The target is NACHT, LRR and PYD domains-containing protein 12-like, possibly a single domain of it.

Target sequence: MLQMSEEPLDELNAMKYNTSYEGRRRLIPAVINCRKALFSGCNLSDQHCEIVSSALQSSNCVLRELDLSNNDLQDSGVKFISDGLKNPNCQLQILRY

Starting nanobody binder, numbered sequentially rather than by an antibody scheme: QVQLVESGGGSVQPGESLRLSCQASGRDFYPNVMAWYRQAPGKQRELVARIDDEGNIEYGDSAWGRFTISRDNTRNTVYLQMTSLNVEDTAVYYCNGIIFEYGPERLAIRYWGRGTQVTVSS

All structures and outcomes here are computed rather than measured, with each effect resting on how a model rates the predicted interface.

## Trial 1: position 109

The binder's I109, in CDR3, only grazes target Q93. What follows from replacing I with R at position 109?

Prediction: The design ranks far better and becomes the running best. R109 only brushes target Q93 and I94, which does not explain so large a gain. Elsewhere, binder N32 gains contacts with target S82 and K86, and binder R50 hydrogen-bonds to the K86 backbone, so the benefit may be indirect.

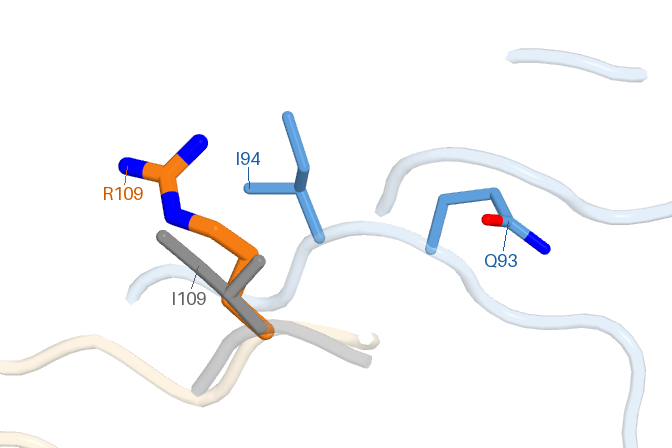
I to R at position 109 beside target Q93 and I94, with the old side chain gray, the new one orange and target residues blue. Throughout, dashed lines are the polar contacts of just the one model drawn; the text counts only contacts that most of the models share.

## Trial 2: position 53

In CDR2, binder D53 forms a salt bridge with target K86. How does a change from D to E at position 53 fare?

Prediction: Predicted affinity decreases, and the running best stands. E53 still pairs with K86, and binder D52 joins in, but binder E54 loses its salt bridge to target K79. The longer side chain may shift this acidic loop unfavorably.

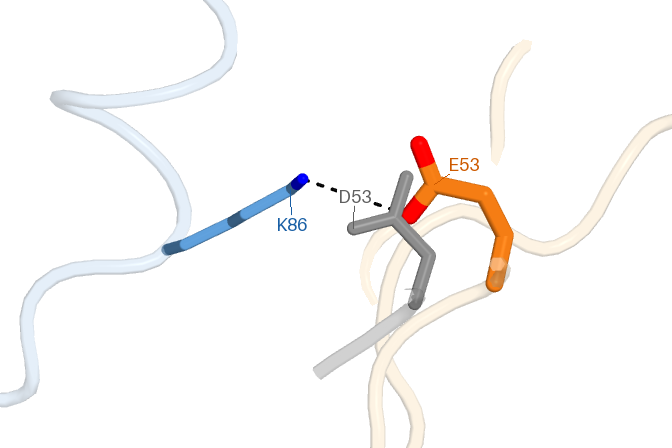
D to E at position 53, with target K86.

## Trial 3: position 106

Binder R106, in CDR3, lies against target Y97, and their backbones share a hydrogen bond. What is the effect of R to F at position 106?

Prediction: This is expected to hurt greatly and is not kept. The model finds no reliable placement for the binder, so new contacts cannot be read. A rigid, uncharged ring may be a poor substitute for a flexible, positive side chain here.

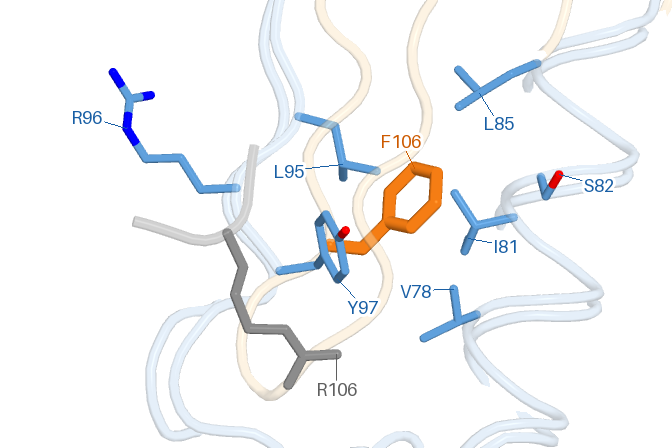
R to F at position 106, overlaid on the earlier pose, with nearby target residues including L95, R96 and Y97.

## Trial 4: position 52

The binder's D52, in CDR2, rests against target K86. Does D to Q at position 52 make a difference?

Prediction: The rank is about the same, so the running best stays. Q52 also rests against K86, and binder N32 adds a hydrogen bond to the backbone of target S82. A negative charge appears dispensable at position 52.

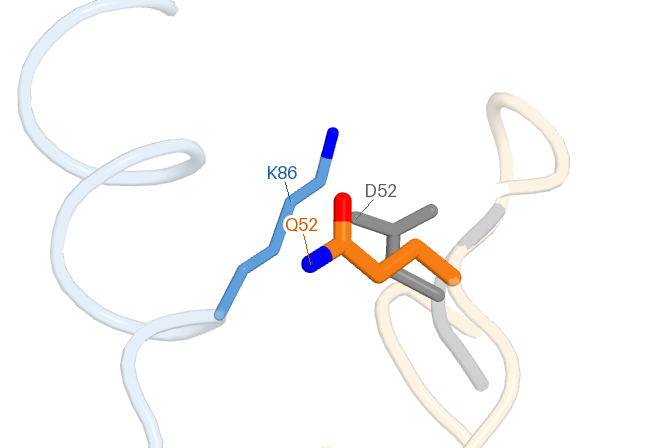
D to Q at position 52, with target K86.

## Trial 5: position 107

Binder L107, in CDR3, contacts R96 on a target strand. What happens with L to P at position 107?

Prediction: The variant is predicted to bind far worse and is set aside. It has no dependable modelled pose. The binder residues on either side pair with the target's backbone, and proline's ring probably distorts that extended stretch.

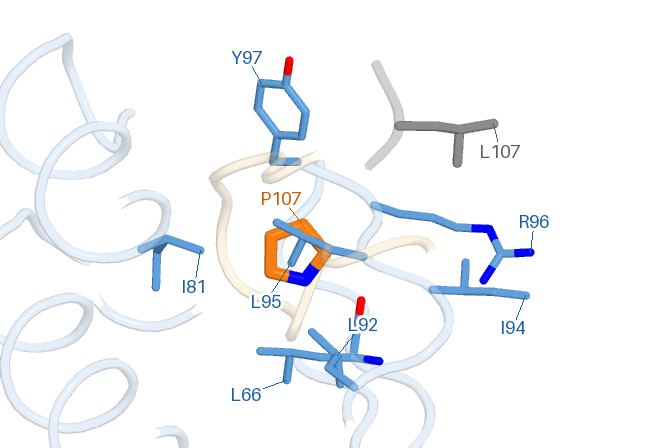
L to P at position 107, overlaid on the earlier pose, with surrounding target residues including I94 to Y97.

## Trial 6: position 106

Binder R106 meets target Y97 through both packing and a backbone hydrogen bond. What does R to K at position 106 do?

Prediction: Predicted affinity is essentially unchanged, and R106 stays. K106 preserves both interactions, while binder L107 gains contact with target I94. Taken with the phenylalanine result, this suggests that a long, flexible, positive side chain suits the site.

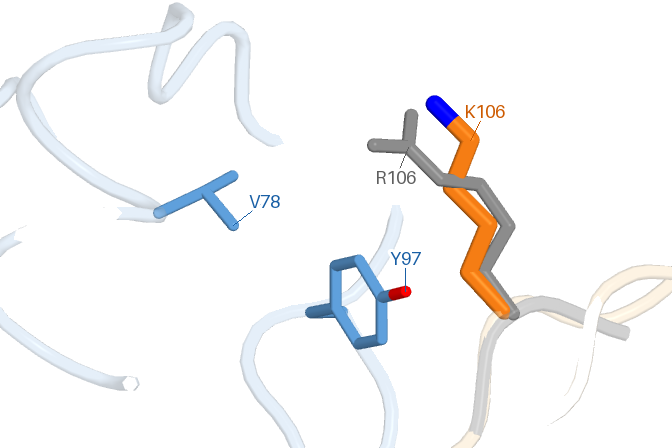
R to K at position 106, with target V78 and Y97.

## Trial 7: position 110

In the running best, binder R110 of CDR3 hydrogen-bonds to the backbones of target C90 and L92. It also lies against target Q93 and pairs with it backbone to backbone. How does Y in place of R at position 110 rank?

Prediction: It ranks far worse and is dropped. The complex cannot be modelled with confidence. Arginine can donate hydrogen bonds to several carbonyls in this target loop at once, which tyrosine's single hydroxyl probably cannot reproduce.

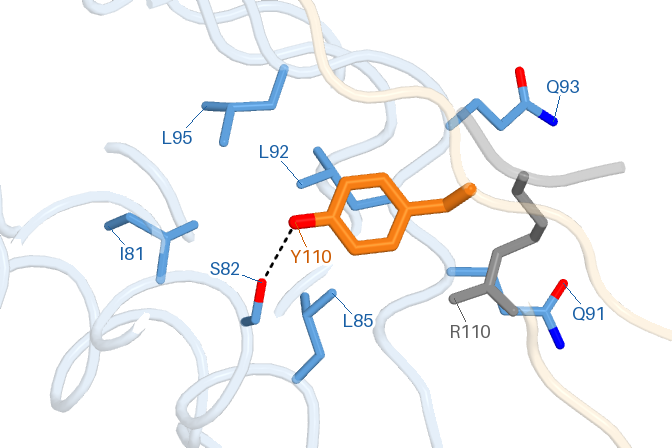
R to Y at position 110, with nearby target residues including L85, Q91, L92 and Q93.

## Trial 8: position 50

Binder R50, in CDR2, hydrogen-bonds to the backbone of target K86 and touches target P88. What comes of R to Y at position 50?

Prediction: Predicted affinity decreases sharply, so R50 remains. Y50 sits against K86 and P88 without the hydrogen bond, and binder N32 loses its contacts with target S82 and K86. Aromatic packing apparently cannot make up for arginine's bond to the backbone.

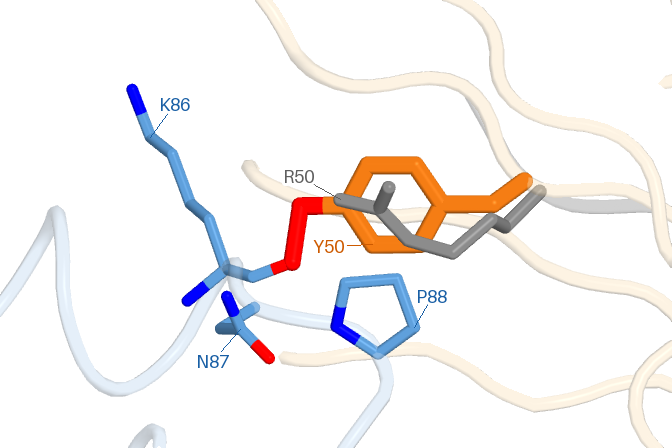
R to Y at position 50, with target K86, N87 and P88.

## Trial 9: position 53

The binder's D53 pairs its negative charge with target K86. What is expected from D to Q at position 53?

Prediction: The replacement is expected to hurt badly and is not adopted. Q53 makes no lasting target contact. The binder also seems to shift: its framework Y37 meets target K86 and P88, its R50 leaves P88, and its N32 leaves target S82 and K86. Losing the salt bridge plausibly loosens this side of the interface.

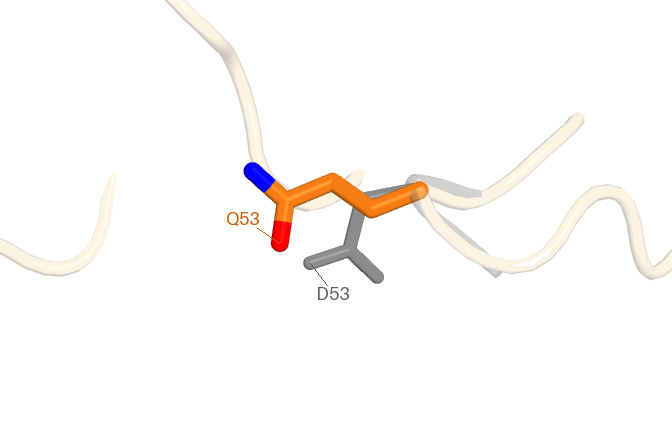
D to Q at position 53, with the old binder overlaid on the new pose and no target residue near enough to draw.

## Trial 10: position 107

Binder L107 lies against target R96. Where does L to S at position 107 leave the design?

Prediction: It ranks far worse than the running best, which stands. S107 still touches R96, but binder Y37, R50 and N32 rearrange as in trial 9. Small, polar serine covers less of the target strand, so leucine's nonpolar bulk may help hold the binder in position.

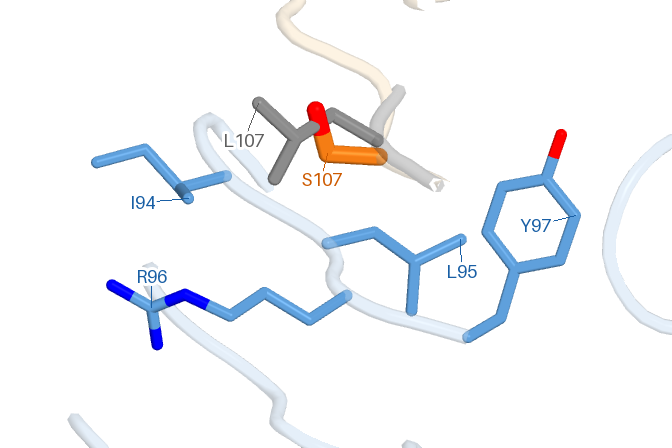
L to S at position 107, with target I94, L95, R96 and Y97.

## Trial 11: position 110

Binder R110 bonds to the backbones of target C90, L92 and Q93. How does the design respond to R to H at position 110?

Prediction: It is predicted to bind much worse, and arginine stays. H110 keeps the bonds to L92 and Q93 but merely touches C90. Binder Y37 and W112 now meet target P88, while binder N32 loses its contacts. Shorter and mostly neutral, histidine probably cannot span the same backbone groups.

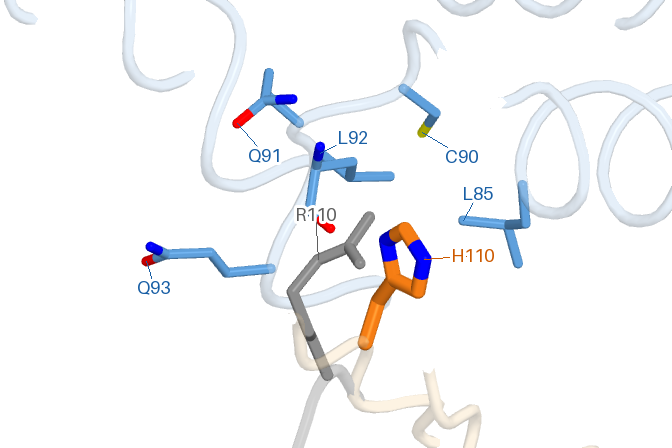
R to H at position 110, with target L85 and C90 to Q93.

## Trial 12: position 110

The positively charged binder R110 reaches the backbones of target C90 and L92 while pairing with target Q93. What about R to K at position 110?

Prediction: A large decrease in predicted affinity leaves the running best in place. K110 retains the Q93 pairing and bonds to the backbones of target L85, N87 and C90, but loses L92. Binder N32 again loses its contacts. Charge alone seems insufficient, and the shape of arginine's flat guanidinium group probably matters.

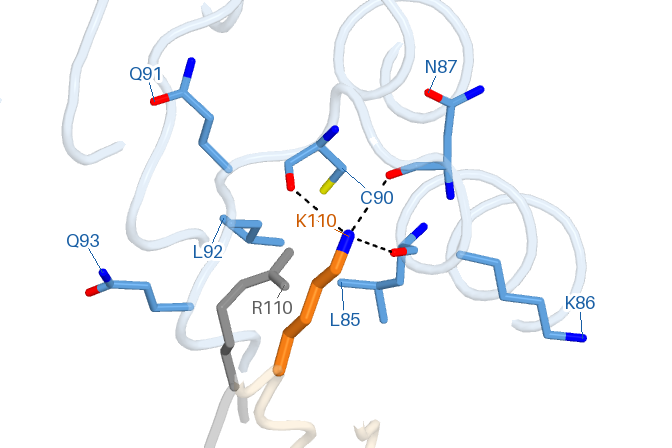
R to K at position 110, with target L85 to N87 and C90 to Q93.

## Trial 13: position 32

In CDR1, binder N32 hydrogen-bonds to target S82 and touches target K86, both in a helix. What results from N to G at position 32?

Prediction: The rank barely moves, and the replacement is not carried forward. G32 has no persistent target contact. Binder V33 now touches K86, while binder E54 and I98 lose target K79 and L85, respectively. Asparagine's contacts appear to add little overall.

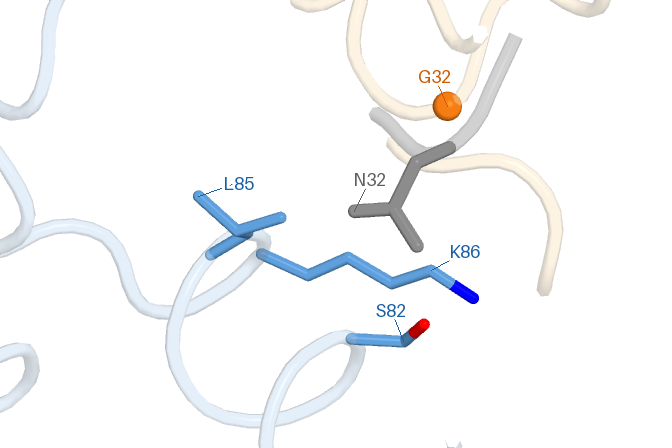
N to G at position 32, with target S82, L85 and K86.

## Trial 14: position 110

Binder R110 donates hydrogen bonds to the target backbone at C90 and L92. What is the outcome of R to D at position 110?

Prediction: The variant ranks far worse and is discarded, with no trustworthy pose to inspect. Aspartate is short and negative, and its side chain cannot donate those bonds, so it is probably ill suited to a cluster of carbonyl oxygens.

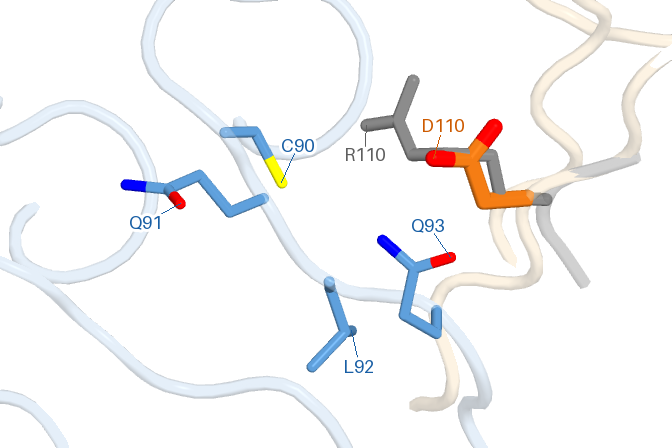
R to D at position 110, overlaid on the earlier pose, with target C90 to Q93.

## Trial 15: position 53

Binder D53 is salt-bridged to target K86. How does D to L at position 53 compare?

Prediction: Leucine is expected to hurt severely, so D53 remains. L53 holds no stable target contact, and the interface shifts as it does with glutamine. Both neutral replacements cost more than glutamate, suggesting that charge matters most here and length second.

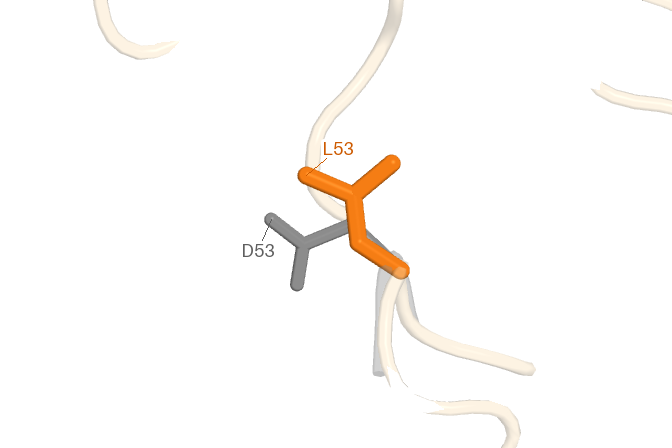
D to L at position 53, with the old binder overlaid on the new pose and no target residue near enough to draw.

## Trial 16: position 32

The binder's N32 has a hydrogen bond to target S82 and rests on target K86. What does N to L at position 32 bring?

Prediction: Predicted affinity increases, and this design, which retains R109, becomes the running best. L32 nestles against target S82, L85 and K86. Binder V33 also gains K86, although binder E54 loses its bridge to target K79. Covering L85 and the carbon chain of K86 probably offers more than the hydrogen bond does.

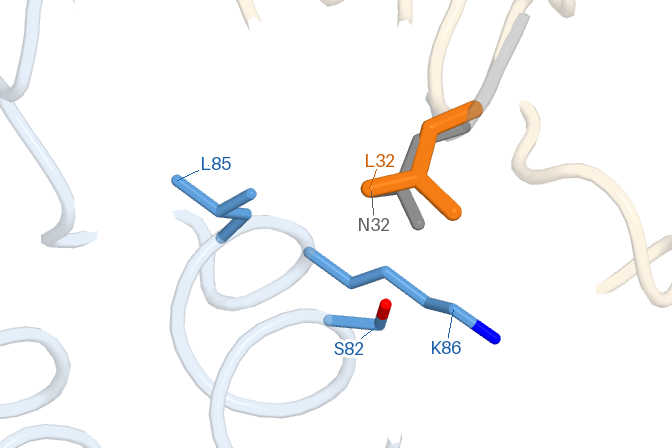
N to L at position 32, with target S82, L85 and K86.

## Trial 17: position 32

Binder L32 now sits against target S82, L85 and K86. What follows from L to T at position 32?

Prediction: The design is predicted to bind worse, so leucine stays. T32 only skims S82 and K86 and misses L85. Binder R109 gains packing with target I94, but binder E54 loses a salt bridge it has with K86 in the running best. Threonine is likely too short and polar to cover this patch.

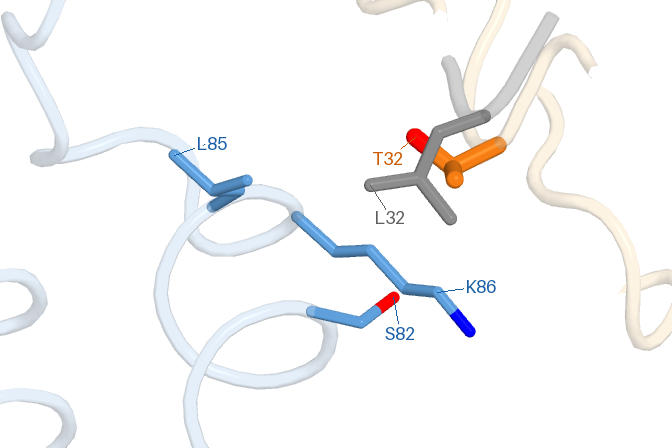
L to T at position 32, with target S82, L85 and K86.

## Trial 18: position 108

Binder A108, in CDR3, touches target L95, and their backbones are hydrogen-bonded. How does A to F at position 108 turn out?

Prediction: It ranks worse and is not kept. F108 preserves the backbone bond and contacts target I81, L85, L95 and Y97, but binder F100 loses its contact with L85. The new ring may compete with F100 for the same surface, offsetting the added packing.

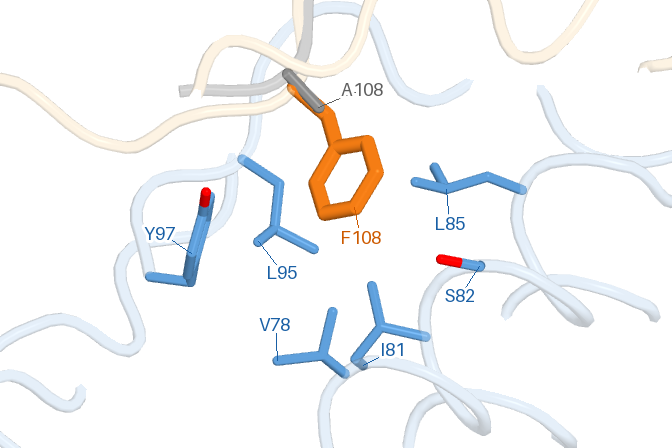
A to F at position 108, with target V78, I81, S82, L85, L95 and Y97.

## What this target wants from a binder

The best design overall comes from trial 16 and carries I to R at position 109 and N to L at position 32. It ranks far better than the start, and its interface is modelled with confidence.

Final sequence: QVQLVESGGGSVQPGESLRLSCQASGRDFYPLVMAWYRQAPGKQRELVARIDDEGNIEYGDSAWGRFTISRDNTRNTVYLQMTSLNVEDTAVYYCNGIIFEYGPERLARRYWGRGTQVTVSS

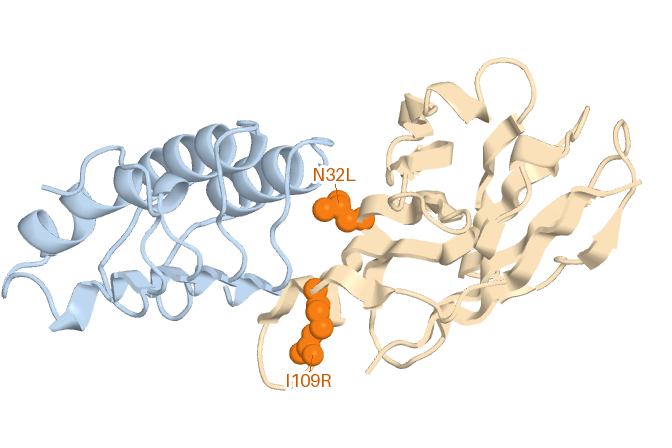
The whole final complex, with the target pale blue, the binder pale orange and the side chains that differ from the start as orange spheres.

The predictions favor a CDR3 that pairs its backbone with target Q93, L95 and Y97 through binder positions 110, 108 and 106. They favor R or K at 106, leucine's nonpolar bulk at 107 and small alanine at 108. Arginine at 110, bonded to the target loop's backbone, outranks every alternative tried. Arginine is also preferred at 109, though its contacts do not show why.

Around target K86, the predictions favor aspartate at binder position 53 for the salt bridge, arginine at 50 for the backbone bond, and leucine at 32 to cover the helix at L85. Position 52 tolerates either D or Q.

They disfavor neutral or longer side chains at binder position 53, proline or serine at 107, threonine in place of leucine at 32, and the aromatic rings tried at 50, 106, 108 and 110.